The binder covers a patch near the N-terminus of FAD assembly factor SdhE from Gammaproteobacteria. This surface comprises an arginine-rich helix bearing a tryptophan, the loop that follows it, and the start of the next helix. The binder is a 68-residue minibinder that lays two helices against it. All structures and binding outcomes here come from computation, and none has been measured.

Target sequence: MISDVEFRRLIWHSRRGMLELDVLLGPFTQLHFKTLDDTDQAHYLRLIEGEDADIWGWLQGTLAPADADIGRIVAMINEKVGAGLVR

Starting binder: SNEEIAILQRLLYETLRTADRILNRLDAIRDGGGDPEETDAARLAVLDIGFAIYDRIANAIYALRRAQ

Folding the sequences together gives this model.
């Protein structure tokens, strides 16, 4: 189980400075990361180590995810936070 | 203006990178035998300050975008 300090640091790393991305990754990390099983937590950690432009392209559907596991995490982010759908 | 937003966006990125660098140095201190409770307290303080600065800059960007 992730420690409180490490979880707050993960929330910090979900803040990329690209505000369009931050409003998706921040809430997903804060509200949903701890509910993921260990495998999907590892995939999310790998996702957020990616470049901002790549992560954004995956979330918007304009770039194919790096692999099927990243693609599953992207789908979860879109489902739970409504990523990439302008409203 | 777009120029003002770009300046604030750069400041936001630099704030994030500075905080990360400090957090990484605190990790190295802990790995080198430093007191975990003191380094954890320092990391939490860095994160608290970083979030406050982030929020201030992000809100300024949002306000400028709304004005355009």
């Amino acid at each position: 189980m992730i420690s409180d300090v490490e979880f707050r640091r993960l929330i910090w790393h979900s803040r990329r400075g690209m505000l369009e991305l931050d409003v998706l990754l921040g809430p997903f990390t804060q509200l949903h990361f701890k509910t993921l099983d260990d495998t999907d937590q590892a995939h999310y950690l790998r996702l957020i180590e990616g470049e901002d432009a790549d992560i954004w392209g995956w979330l918007q559907g304009t770039l194919a995810p790096a692999d099927a596991d990243i693609g599953r995490i992207v789908a979860m982010i879109n489902e739970k936070v409504g990523a990439g759908l302008v409203r | 203006s777009n120029e003002e937003i770009a300046i604030l966006q750069r400041l936001l990125y630099e704030t994030l990178r500075t905080a990360d660098r400090i957090l990484n140095r605190l990790d190295a201190i802990r790995d080198g035998g430093g007191d975990p409770e003191e380094t954890d307290a320092a990391r939490l303080a860095v994160l608290d300050i970083g979030f406050a600065i982030y929020d201030r800059i992000a809100n300024a960007i949002y306000a400028l975008r709304r004005a355009q």

Each step makes one or more substitutions in the template, meaning the best binder so far, and is compared with it. Substitutions always refer to the binder.

## Step 1: Leu16Tyr and Leu44Ile

Leu16, in the binder's first helix, lies against target Trp12, Arg15 and Arg16. Leu44, in the second, touches target Val5 and Arg8. The pair is computed to be unfavorable and is dropped.

Tyr16 hydrogen-bonds to target His13 but leaves Arg15, while Ile44 keeps only Val5. Binder Tyr54 gains hydrogen bonds to the target loop, but binder Asp20 loses its bond to Trp12. The new bonds apparently fail to cover the losses, though either substitution could be responsible.

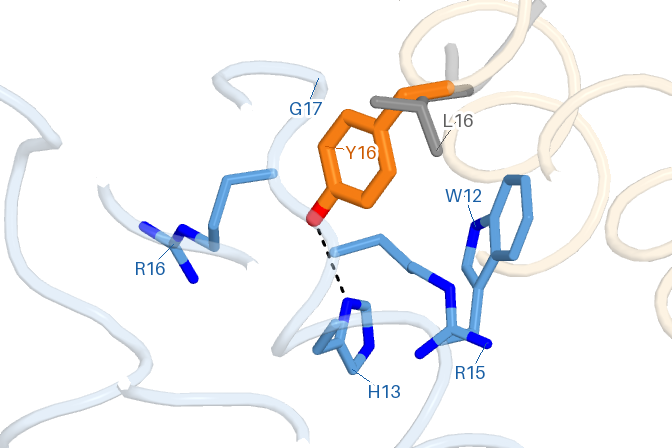
Leu16Tyr beside target Trp12, His13, Arg15 and Arg16, with the old side chain gray, the new one orange and target residues blue. Throughout, dashed lines are the polar contacts of just the one model drawn; only those that persist from model to model count as bonds in the text.

## Step 2: Tyr54Gln

Tyr54, in the second helix, rests on target Trp12 and Arg15 and hydrogen-bonds to target Asp22. Predicted binding is much weaker with glutamine, so tyrosine stays.

The variant cannot be placed reliably on the target. Glutamine can form hydrogen bonds, but probably lacks the reach and broad ring needed to serve all these partners at once.

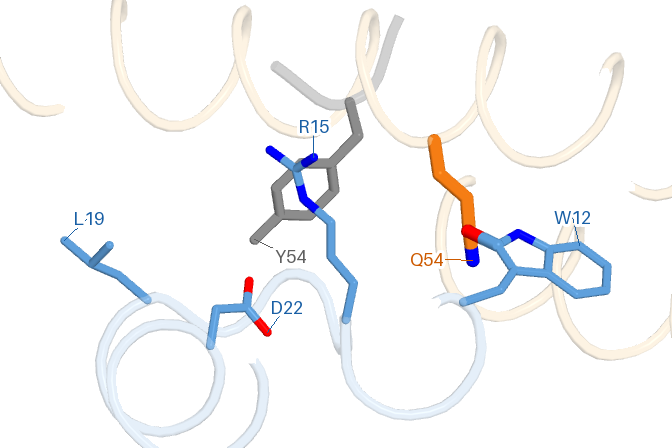
Tyr54Gln with target Trp12, Arg15, Leu19 and Asp22.

## Step 3: Leu47Tyr

Leu47 sits among Arg8, Arg9 and Trp12 of the target helix. The modelled interface deteriorates, and leucine is retained.

Tyrosine reaches the same residues, but binder Asn24 loses its hydrogen bond to Arg9 and binder Tyr54 loses touch with Trp12. The larger ring seems to disturb its neighbors without finding new partners.

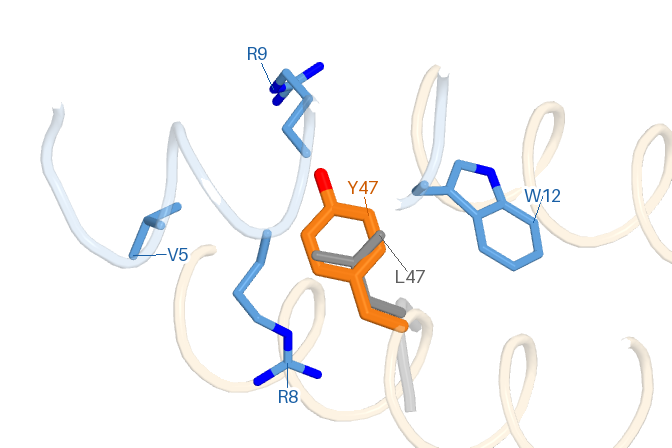
Leu47Tyr among target Val5, Arg8, Arg9 and Trp12.

## Step 4: Gly50Tyr and Tyr54Gln

Gly50, in the second helix, only grazes target Trp12, while Tyr54 spans Trp12, Arg15 and Asp22. The calculation strongly disfavors the combination, leaving the template unchanged.

No dependable binding arrangement emerges. Tyr54Gln did this by itself, so a ring one helical turn away evidently cannot replace the one removed.

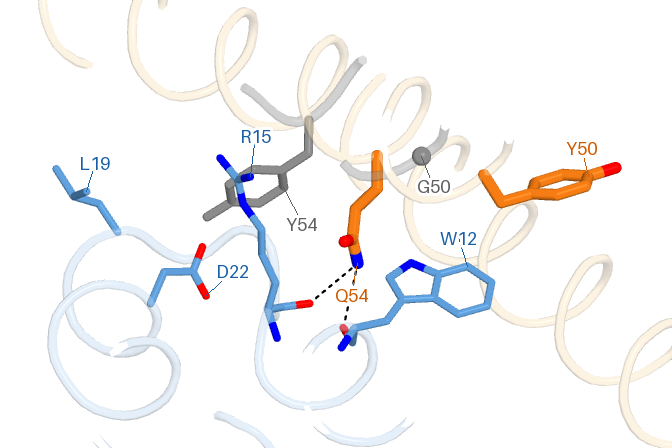
Gly50Tyr and Tyr54Gln with target Trp12, Arg15, Leu19 and Asp22.

## Step 5: Asp20Asn

Asp20, in the first helix, hydrogen-bonds to target Trp12. Asparagine is expected to help, and this variant becomes the template.

The hydrogen bond survives, while binder Leu44 slips off target Arg8. A neutral amide may suit the edge of the tryptophan because it costs less to shield from water than a charged carboxylate.

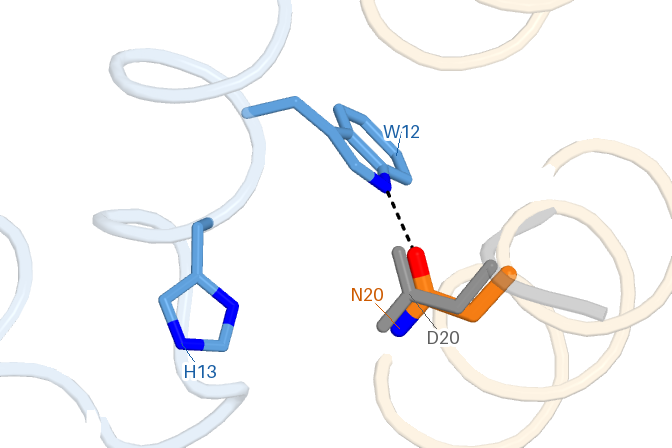
Asp20Asn beside target Trp12 and His13.

## Step 6: Ile53Arg

Ile53, in the second helix, has no consistent contact with the target. Predicted binding is stronger with arginine, which is carried forward.

Arg53 has no lasting target partner either, although binder Phe51 now reaches target Arg8. Any benefit is presumably indirect, and the contacts do not really explain it.

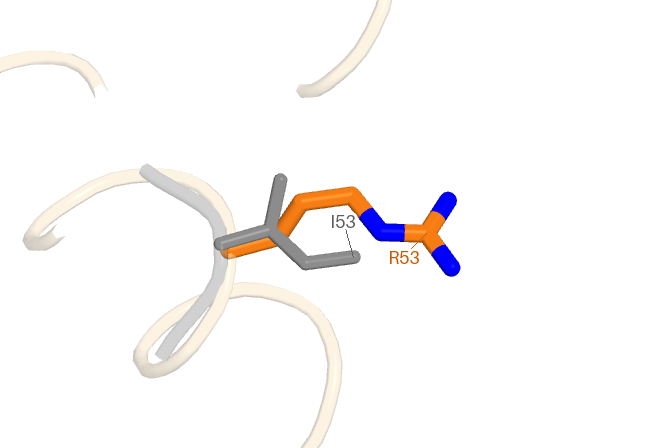
Ile53Arg, with no target residue close enough to be drawn.

## Step 7: Ile61Leu

Ile61, late in the second helix, touches target Leu19. The calculation is essentially indifferent to the swap, so isoleucine stays.

Leucine keeps that contact. Elsewhere, binder Leu44 regains target Arg8 and binder Leu12 loses Leu19. This nonpolar spot appears to accept either branching pattern.

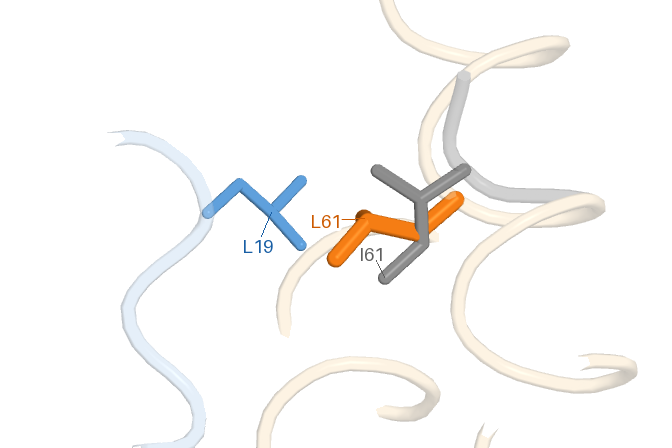
Ile61Leu against target Leu19.

## Step 8: Ile61Ala and Tyr62Phe

Ile61 and Tyr62 both lean on target Leu19. Predicted binding stays about level, and neither substitution is kept.

Ala61 only brushes Leu19 and binder Leu12 loses it, while Phe62 covers both Leu19 and target Val23. The effects may offset each other, or this end of the interface may simply be forgiving.

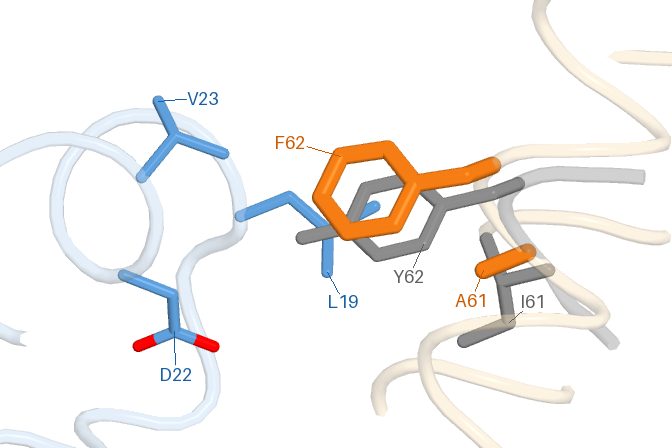
Ile61Ala and Tyr62Phe near target Leu19, Asp22 and Val23.

## Step 9: Tyr13Asp and Asp27Glu

In the first helix, Tyr13 lies over target Gly17, and Asp27 forms a salt bridge with target Arg9. The modelled interface improves, and both substitutions join the template.

Asp13 hardly reaches Gly17, while Glu27 preserves the bridge. Binder Arg43 gains a salt bridge to target Glu6, although binder Asp40 also approaches that like charge and binder Leu12 leaves target Leu19. Extra negative charge plausibly suits this arginine-rich surface, but neither substitution can be credited alone.

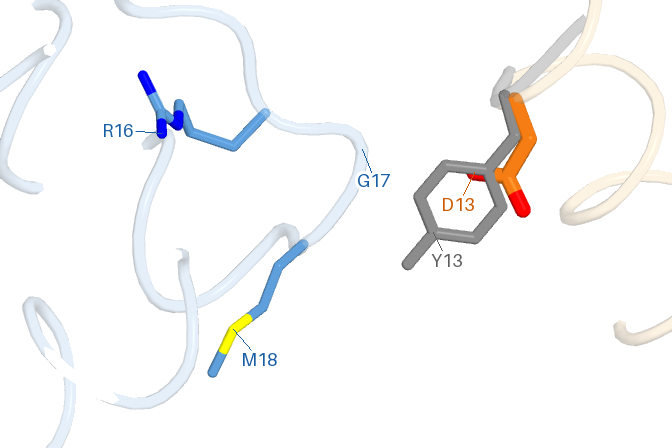
Tyr13Asp near target Arg16, Gly17 and Met18.

## Step 10: Phe51Tyr

Phe51, in the middle of the second helix, nestles among target Arg8, Ile11, Trp12 and Arg15. The added hydroxyl is computed to be highly unfavorable and is not adopted.

Tyr51 hydrogen-bonds to the Arg8 backbone and still meets Trp12 and Arg15, but it loses Ile11. A polar tip probably fits poorly where nonpolar contact with isoleucine is available.

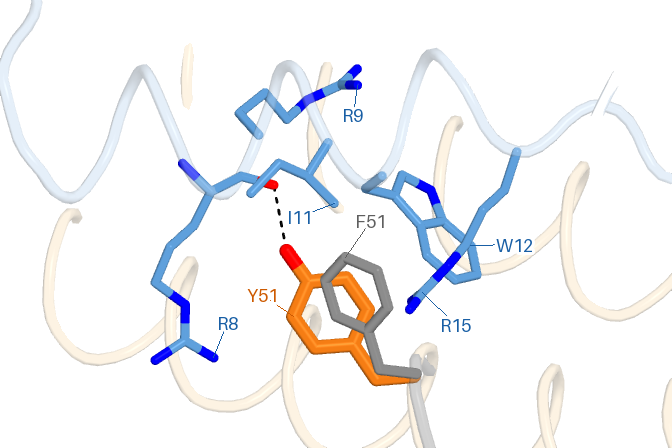
Phe51Tyr among target Arg8, Ile11, Trp12 and Arg15.

## Step 11: Ile7Thr and Phe51Met

Ile7, early in the first helix, has no regular target partner, whereas Phe51 occupies the site lined by target Arg8, Ile11, Trp12 and Arg15. The pair is expected to make little difference, and the template stands.

Thr7 also stays clear of the target. Met51 gives up Arg8 but keeps the rest, including Ile11, which suggests that a flexible nonpolar chain can replace the ring.

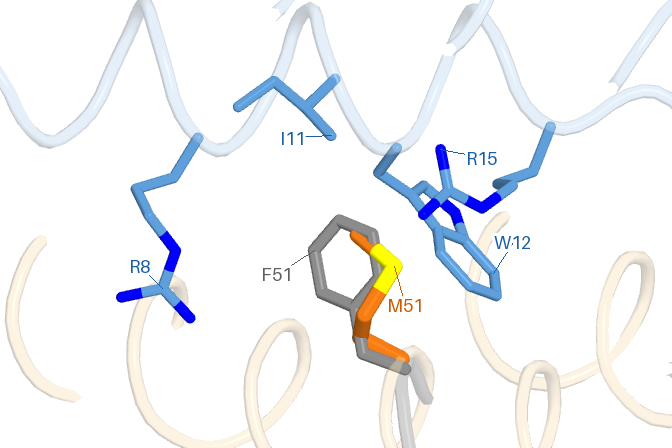
Phe51Met with target Arg8, Ile11, Trp12 and Arg15.

## Step 12: Phe51Met

Here the only change is at Phe51, the ring touching target Arg8, Ile11, Trp12 and Arg15. The computed result is roughly neutral, so phenylalanine remains.

Methionine again holds Ile11, Trp12 and Arg15. With the substitution isolated, nonpolar filling looks more important here than aromaticity.

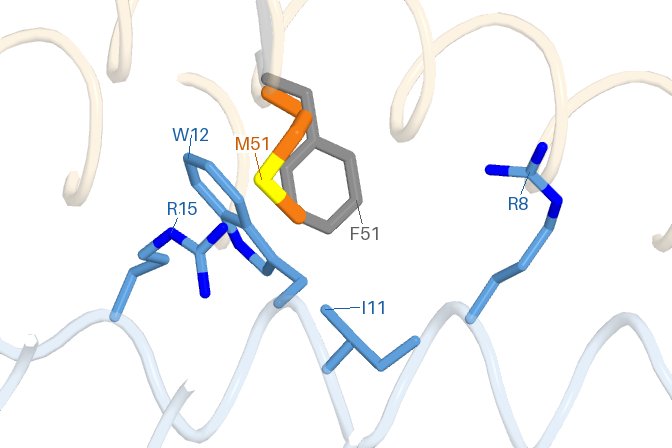
Phe51Met on its own among target Arg8, Ile11, Trp12 and Arg15.

## Step 13: Phe51Met and Tyr62Arg

Phe51 fills its site beside target Ile11 and Trp12, and Tyr62 covers target Leu19. Predicted binding hardly moves, and the pair is set aside.

Met51 behaves as before, and binder Leu23 picks up Trp12. Arg62 only skims target Leu19, Asp22 and Val23, forming no salt bridge. Since methionine alone is neutral, the ring at position 62 seems to contribute little.

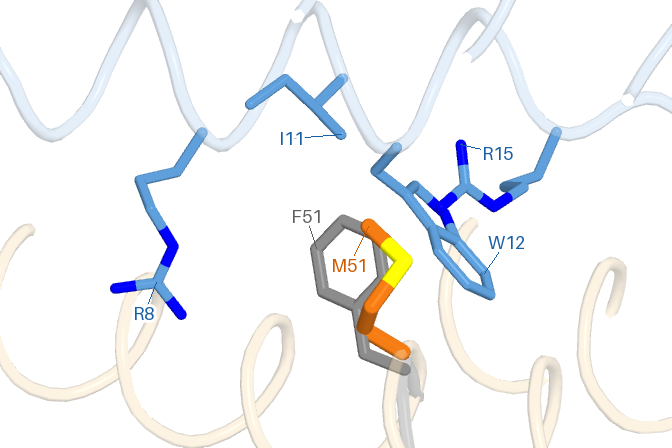
Phe51Met surrounded by target Arg8, Ile11, Trp12 and Arg15.

## Step 14: Gly50Tyr

Gly50 makes only glancing contact with target Trp12. Tyrosine is neither favored nor disfavored by the calculation, so glycine stays.

Tyr50 settles against Trp12, as does binder Leu23. There is evidently room for a ring, but further covering an already well-surrounded tryptophan may add little. This also points to Tyr54Gln as the cause of the loss in step 4.

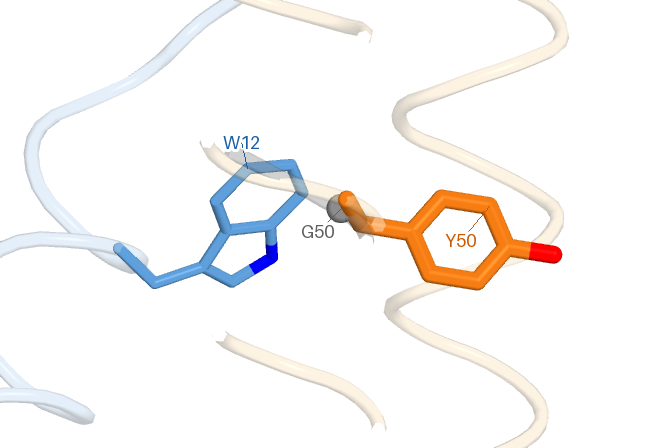
Gly50Tyr next to target Trp12.

## Step 15: Asp40Glu

Asp40, early in the second helix, touches target Val5 and sits near the like-charged target Glu6. Glutamate is expected to hurt badly and is rejected.

The calculation finds no trustworthy placement for this variant. A longer acid might press closer to Glu6 or crowd Val5, but without a reliable structure that is conjecture.

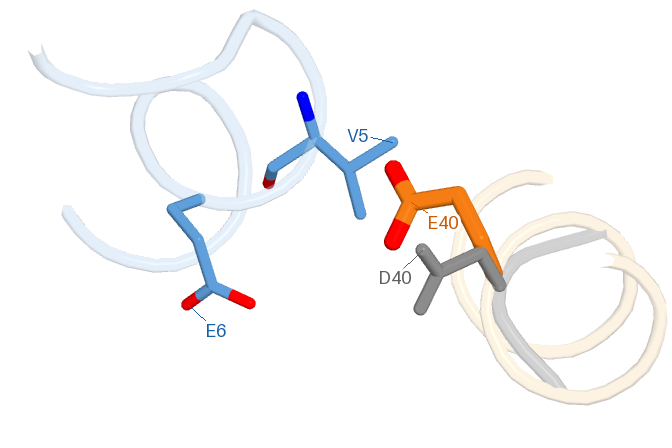
Asp40Glu, laid onto the earlier design's pose, near target Val5 and Glu6.

## Step 16: Asp13Thr and Asn20Ala

Asp13 lightly touches target Gly17, and Asn20 hydrogen-bonds to target Trp12. The modelled interface deteriorates sharply, so both original residues stay.

Thr13 has no persistent target contact, Ala20 merely brushes Arg9 and Trp12, and binder Phe51 loses target Arg8. The missing hydrogen bond is a plausible cause, but a negative charge disappears too, and the effects cannot be separated.

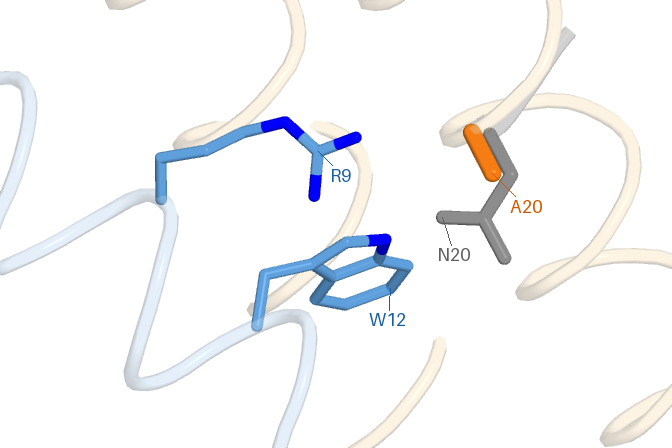
Asn20Ala near target Arg9 and Trp12.

## Step 17: Ala19Gly and Gly50Tyr

Ala19, in the first helix, rests against target Trp12, which Gly50 just grazes from the second. Together the substitutions leave predicted binding about the same, and neither is adopted.

Gly19 largely withdraws from Trp12, while Tyr50 and binder Leu23 move against it. Binder Phe51 loses target Arg8, with small gains at Arg9 and Val5. The alanine methyl seems dispensable, at least with Tyr50 present.

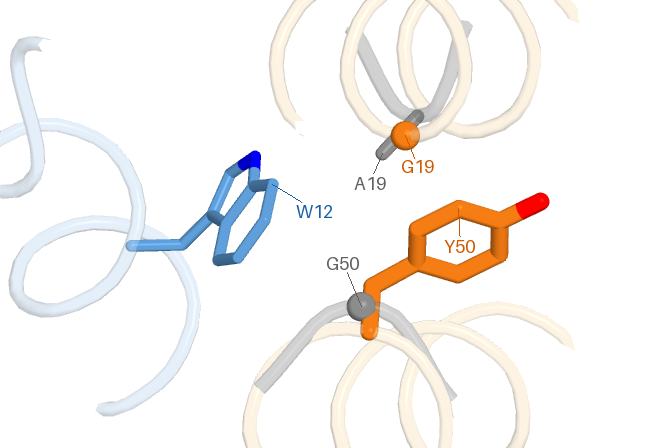
Ala19Gly and Gly50Tyr around target Trp12.

## Step 18: Glu27Thr

Glu27 forms a salt bridge with target Arg9. Threonine is computed to be about equivalent, and the template keeps glutamate.

Thr27 has no stable target contact. However, binder Arg43 now touches target Val5 and no longer lies near Arg9, and binder Asp40 is no longer close to target Glu6. Relief of these repulsions may offset the lost bridge, or the bridge may be worth little.

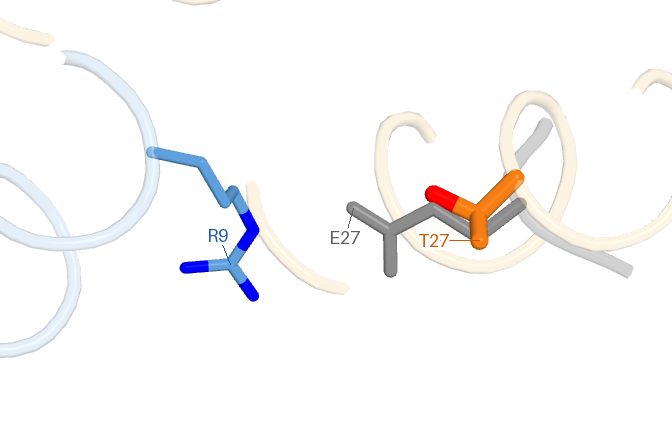
Glu27Thr near target Arg9.

## Step 19: Asn24Asp and Phe51Pro

Asn24, in the first helix, hydrogen-bonds to target Arg9, while Phe51 contacts target Arg8, Ile11, Trp12 and Arg15. Predicted binding is far weaker, and the pair is discarded.

Asp24 makes a salt bridge with Arg9, but Pro51 retains only Trp12, and binder Leu16 loses Arg15. Proline is the likelier culprit, since it vacates the Ile11 site and tends to distort helices, though neither substitution is tested alone.

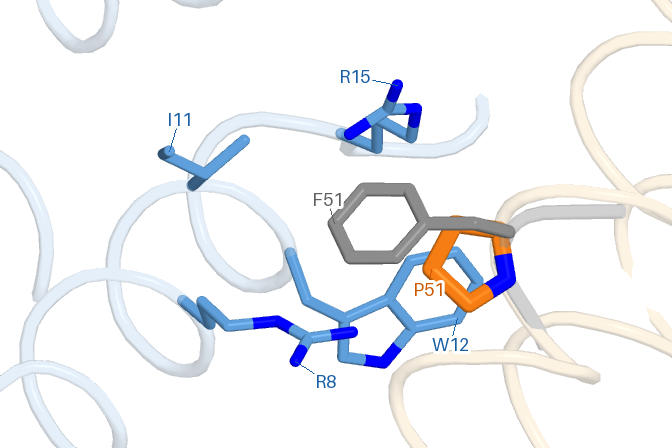
Phe51Pro with target Arg8, Ile11, Trp12 and Arg15.

## The resulting design

The best design is the template from step 9, carrying Tyr13Asp, Asp20Asn, Asp27Glu and Ile53Arg. Its predicted binding is much stronger than the starting binder's, and its interface is modelled with confidence.

Final binder: SNEEIAILQRLLDETLRTANRILNRLEAIRDGGGDPEETDAARLAVLDIGFARYDRIANAIYALRRAQ

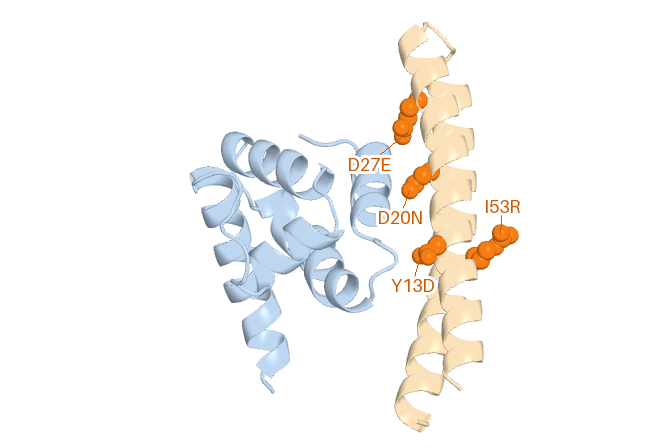
The final complex, with the target pale blue, the binder pale orange and side chains that differ from the start as orange spheres.

## What this target wants

The predictions favor a close-fitting core around target Trp12 and Arg15. Binder position 54 prefers tyrosine, whose ring meets both while it hydrogen-bonds to target Asp22 and the Gly17 backbone. Position 51 wants a nonpolar side chain that reaches target Ile11, such as phenylalanine or methionine. Leucine suits position 47, and asparagine at position 20 is favored over aspartate as the hydrogen-bond partner of Trp12. Binder Leu16 and Leu44 also line the interface, though they are only tested together.

Around this core, the model pairs opposite charges. Binder Glu27, Asp48 and Asp55 meet target Arg9, Arg8 and Arg15 respectively, while binder Arg30 and Arg43 meet target Glu6. Not every bridge need matter, as position 27 shows. Positions 50, 61 and 62 tolerate variation, and position 53 favors arginine over isoleucine without touching the target.

The calculations argue against glutamine at 54, tyrosine at 47 or 51, glutamate at 40, and probably proline at 51. On this surface, a new hydrogen bond or salt bridge is not expected to make up for disrupted packing in the core.